# A nanobody against Sphingomonas CheW

The target is the chemotaxis protein CheW from Sphingomonas.

Target sequence: MERLYLIARVADETIALPAGEIQSVVEVHDIAAIPRAPDHVAGLFALRSRVLTVIDSQRALGLGTHPHGAGPAVIVEVDGHSYALLVDQVEDVIEAAAPEPCPAVLGPSWRRAARGSIVREEGAVLLLDPGRIVAGPDPVAPR

Starting nanobody, numbered sequentially along the chain: QVQLQESGGGLVQAGGSLRLSCAASGNTSLVIEVGWYRQAPGKEREFVAAININGNIDYADSVKGRFTISRDNAKNTVYLQMNSLKPEDTAVYYCASNPPSYWGQGTQVTVSS

Every structure and binding outcome here comes from computation, and none has been measured.

## N54→Y

N54→Y, in the binder's CDR2, is expected to weaken binding greatly. The starting asparagine rests against the target's helical G20 and hydrogen-bonds to its backbone. The variant cannot be placed reliably, suggesting that this arrangement does not accommodate a bulky ring.

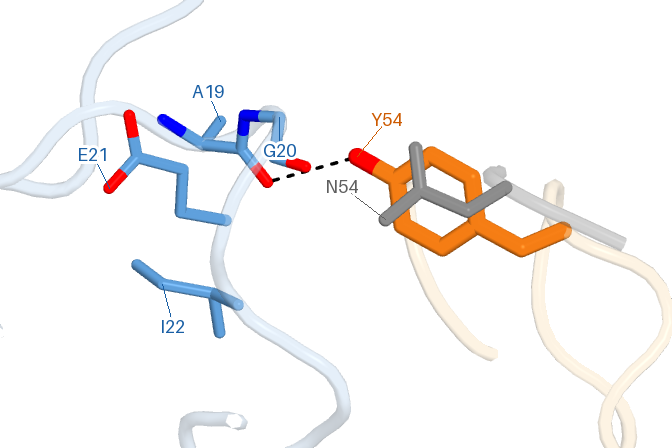
N54→Y beside target A19, G20, E21 and I22, with the old side chain gray, the new one orange and target residues blue. Each close-up shows one of several predicted models, with close polar atoms joined by dashes; only those that persist from model to model count as bonds in the text.

## D58→Y

For the D58→Y variant, predicted binding strength shrinks sharply. This CDR2 aspartate forms a salt bridge with R48 in a target loop. Tyrosine has no negative charge to offer, which probably explains why no dependable complex emerges.

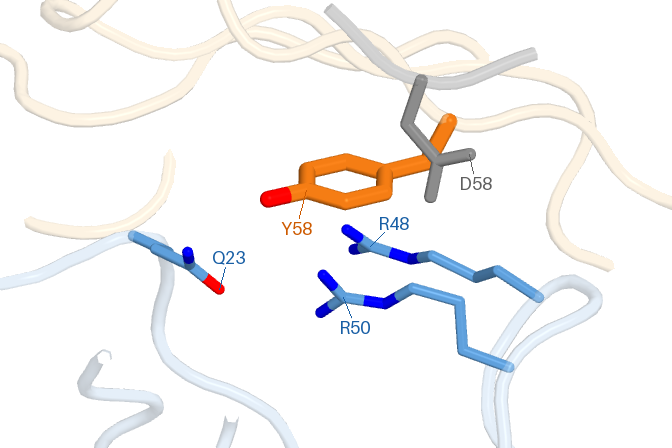
D58→Y with target Q23, R48 and R50.

## L30→V and I32→F

Under L30→V and I32→F, both in CDR1, modelled affinity goes up. V30 keeps the leucine's contacts with target V93 and E95, trading I94 for L4. Where I32 met target A19 and V93, F32 spreads across I22, S24, V25 and V93.

Nearby, binder N54 shifts its hydrogen bond from target G20 to the A19 backbone, and binder P99 moves from V93 toward V90 and D92. The ring plausibly covers this largely nonpolar surface better, although the mutations' effects cannot be separated here. The variant becomes the current lead.

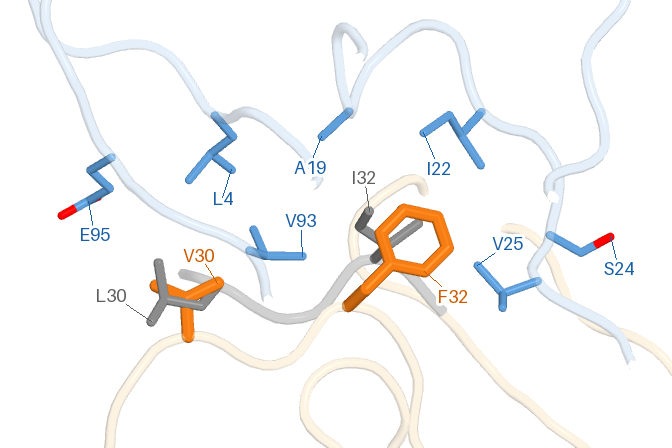
L30→V and I32→F among target L4, A19, I22, S24, V25, V93 and E95.

## Y59→Q

Under Y59→Q, computed affinity moves downward. Either residue at this CDR2 position only grazes target R48, so the contacts do not explain the loss.

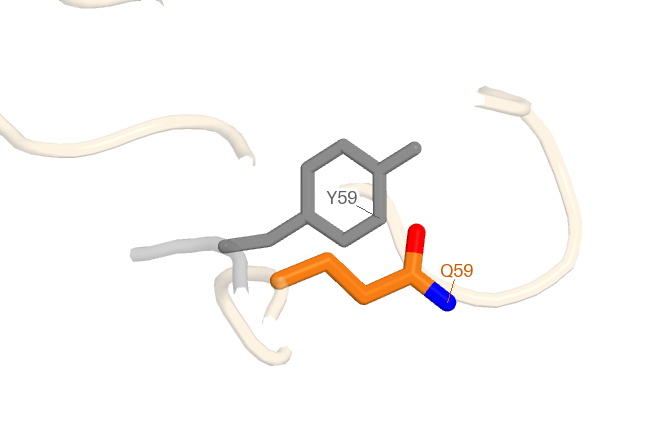
Y59→Q, with no target residue close enough to be drawn.

## N56→L and D58→R

Together, N56→L and D58→R are expected to weaken binding severely. Leucine cannot make the side-chain hydrogen bond available to N56, which binds the target's Q23 backbone, and arginine sets a positive charge against target R48. Either CDR2 change could account for the unresolved complex.

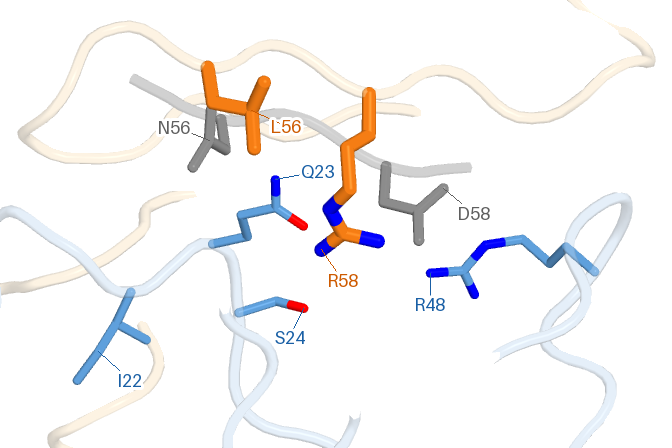
N56→L and D58→R near target I22, Q23, S24 and R48.

## N54→Y alongside V30 and F32

For N54→Y in the current lead, predicted binding strength grows greatly. The asparagine's hydrogen bonds to the target's A19 and I22 backbone give way to a tyrosine lying against A19 and G20. In CDR1, E33 gains hydrogen bonds to target S24 and the V25 backbone, while V30 loses E95 and F32 loses S24.

The same mutation fared poorly in the starting design, so the CDR1 changes presumably seat the binder in a way that suits the ring. This variant takes over as the current lead.

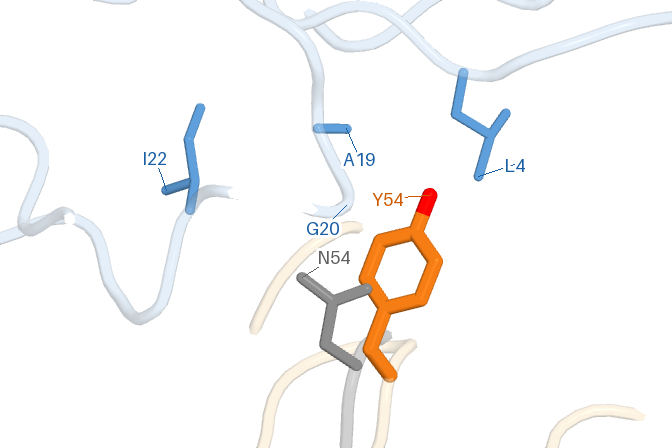
N54→Y with target L4, A19, G20 and I22.

## S29→Y

Under S29→Y, modelled affinity holds roughly steady. The CDR1 serine only brushes target D92, and tyrosine finds no lasting partner. A hydrogen bond from binder D61 to target S49 disappears at little apparent cost. The mutation is not kept.

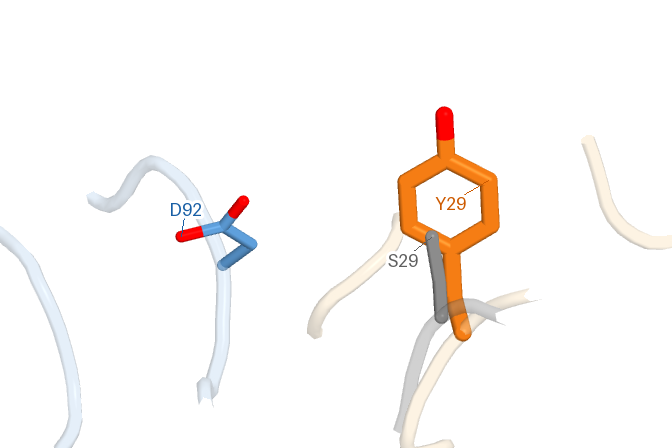
S29→Y near target D92.

## Y54→F

Under Y54→F, computed affinity moves steeply downward. Phenylalanine retains the ring that lies against target A19 and G20, yet the binder's position becomes uncertain. The missing hydroxyl seems to matter, though the current lead's contacts do not show why.

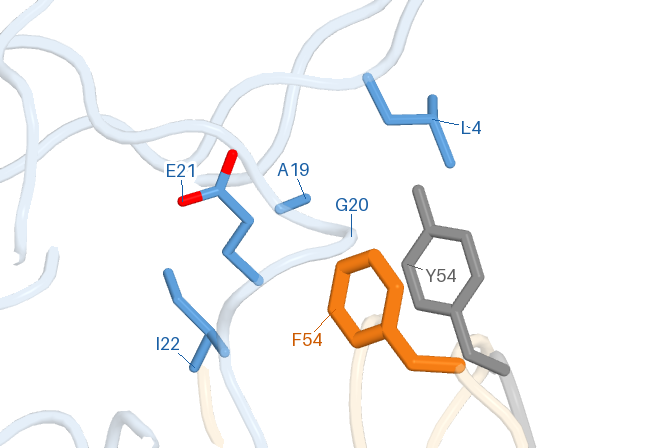
Y54→F laid onto the earlier design's pose, with target L4, A19, G20, E21 and I22.

## V30→L

V30→L, which restores the starting residue, is expected to improve binding. Leucine keeps the valine's contacts with target L4 and V93 and also reaches I94, so extra length appears to suit these hydrophobic strand residues. Binder F32 gains target L6, and Y54 gains a hydrogen bond to the G20 backbone. The variant is now the current lead.

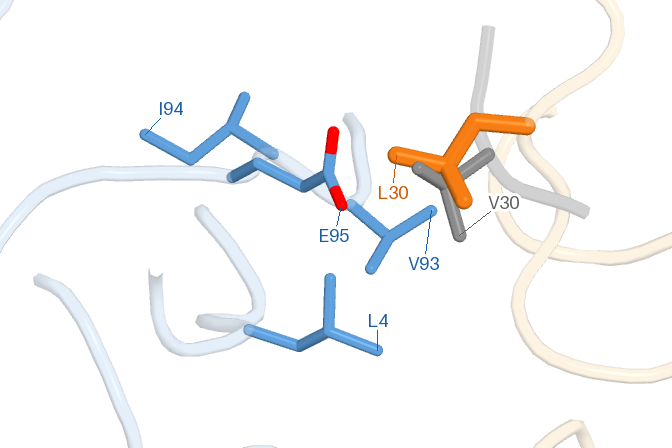
V30→L against target L4, V93, I94 and E95.

## P99→I

For the P99→I variant, predicted binding strength shrinks markedly. The CDR3 proline sits against target L6, V90 and D92, and isoleucine adds V25 and V93. Binder D58 also gains a salt bridge with target R50, and N98 a hydrogen bond to the V25 backbone.

However, binder F32 loses L6 and V25, and E33 loses its bond to V25. Isoleucine may crowd CDR1 off this patch, or the loop may need proline's rigidity. The new contacts do not compensate.

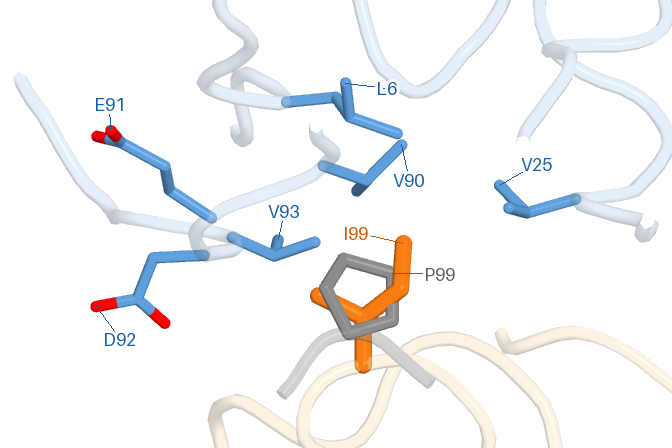
P99→I with target L6, V25, V90, E91, D92 and V93.

## F32→V

Under F32→V, modelled affinity goes far down. The CDR1 ring spans target L6, A19, I22, S24, V25 and V93. Valine is hydrophobic but probably too small to bridge them, and no reliable binding mode is found.

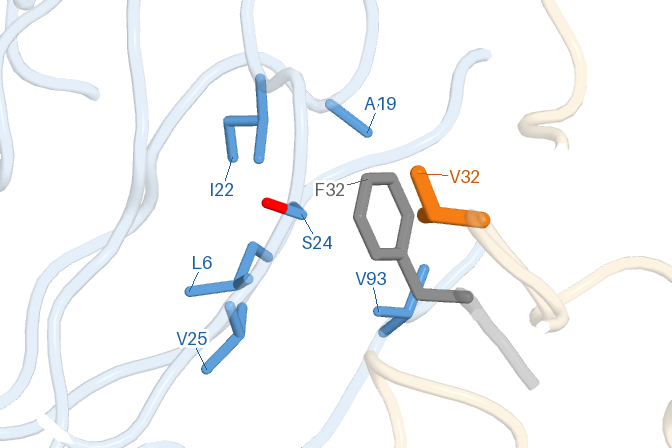
F32→V among target L6, A19, I22, S24, V25 and V93.

## N56→D

Under N56→D, computed affinity moves downward. In the current lead, this CDR2 asparagine only skims target I22 and Q23. Aspartate stays in faint contact with I22, while binder F32 loses target L6. An unpaired charge may be unwelcome here, but such light contacts leave the cause unclear.

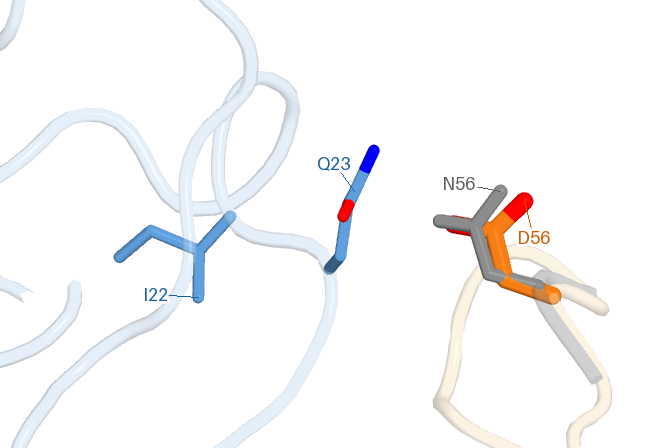
N56→D beside target I22 and Q23.

## Y54→G and P100→Q

Y54→G with P100→Q is expected to weaken binding drastically. Glycine removes the CDR2 ring covering target A19 and G20, while glutamine replaces a CDR3 proline at the fringe of target E91 and D92. Both could loosen their loops, so the ill-defined complex cannot be attributed to either alone.

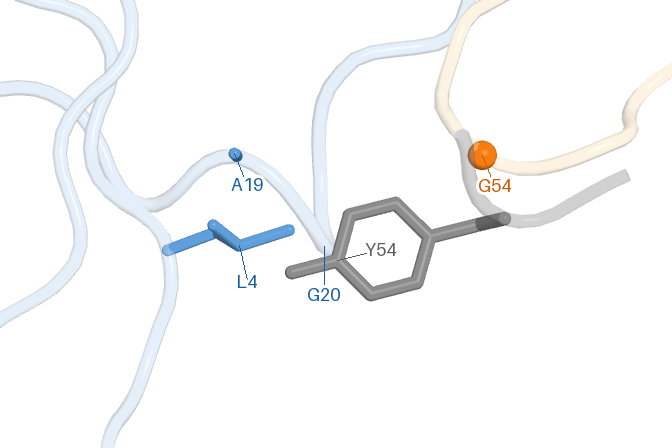
Y54→G with target L4, A19 and G20.

## Y54→T

For the Y54→T variant, predicted binding strength shrinks. Threonine hardly reaches target A19 and G20, and the hydrogen bond to the G20 backbone is gone. A hydroxyl on a short side chain seems a poor substitute for tyrosine.

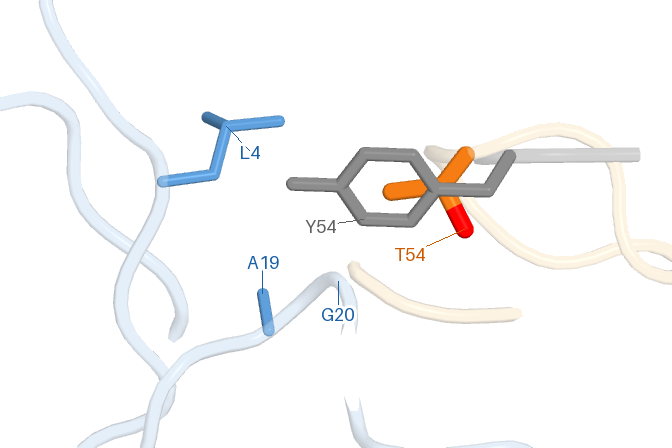
Y54→T near target L4, A19 and G20.

## P100→F

Under P100→F, modelled affinity goes down sharply. The proline has only marginal contact with target E91 and D92, yet the variant finds no trustworthy placement. Proline may shape CDR3, or a large ring may fit badly beside these acidic residues.

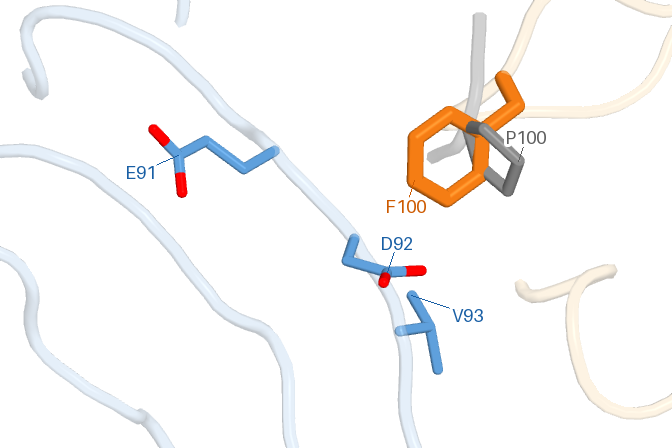
P100→F with target E91, D92 and V93.

## F32→E

Under F32→E, computed affinity moves far downward. Glutamate puts a charge where the ring met target L6, I22, V25 and V93, and the complex cannot be modelled with confidence. Burying a carboxylate among these nonpolar side chains is likely costly.

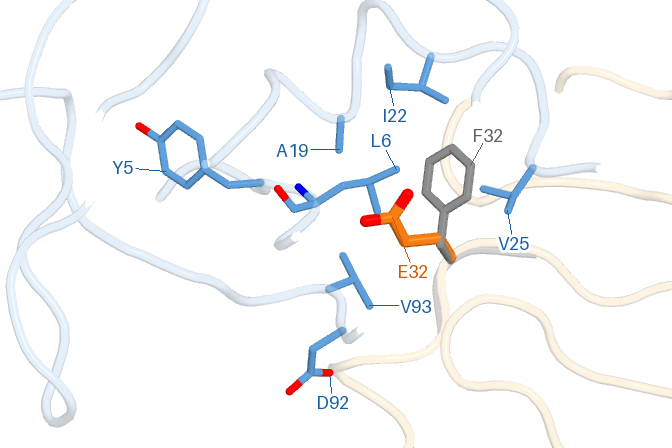
F32→E laid onto the earlier design's pose, with target Y5, L6, A19, I22, V25, D92 and V93.

## The final design

The best design is the V30→L variant, which differs from the start only by I32→F and N54→Y. It is predicted to bind far better than the starting nanobody, with a confidently modelled interface.

Final sequence: QVQLQESGGGLVQAGGSLRLSCAASGNTSLVFEVGWYRQAPGKEREFVAAINIYGNIDYADSVKGRFTISRDNAKNTVYLQMNSLKPEDTAVYYCASNPPSYWGQGTQVTVSS

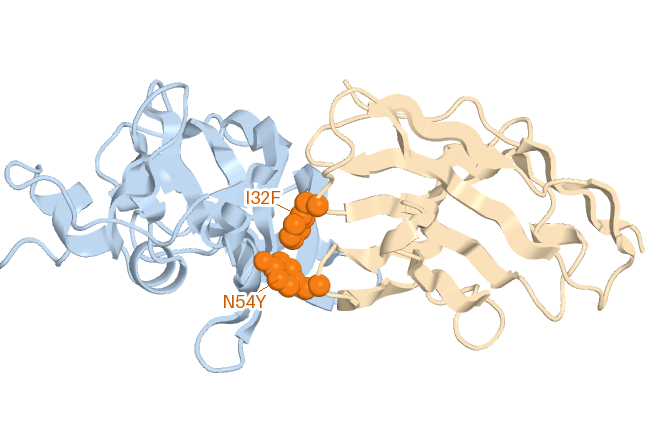
The whole final complex, with the target pale blue, the binder pale orange and side chains that differ from the start as orange spheres.

## What this target wants from a binder

The predictions favor hydrophobic coverage of the target's strands: phenylalanine at binder position 32 across L6, I22, V25 and V93, leucine at 30 against L4, V93 and I94, and proline at 99 against L6, V90 and D92. Over the target's helical A19 and G20, they favor tyrosine at 54, a benefit seen only in designs carrying F32.

Polar contacts complete the modelled interface. Binder D58 pairs with target R48, which binder F47 also touches. Binder E33 hydrogen-bonds to target S24 and the V25 backbone, and binder N52 to the I22 and Q23 backbone, although F47, E33 and N52 were never varied.

The predictions disfavor a small or acidic residue at 32, phenylalanine or threonine at 54, loss of the negative charge at 58, and bulkier replacements for the prolines at 99 and 100. They also favor keeping N56 and Y59 despite their faint contacts, whereas tyrosine at 29 is tolerated but brings no gain.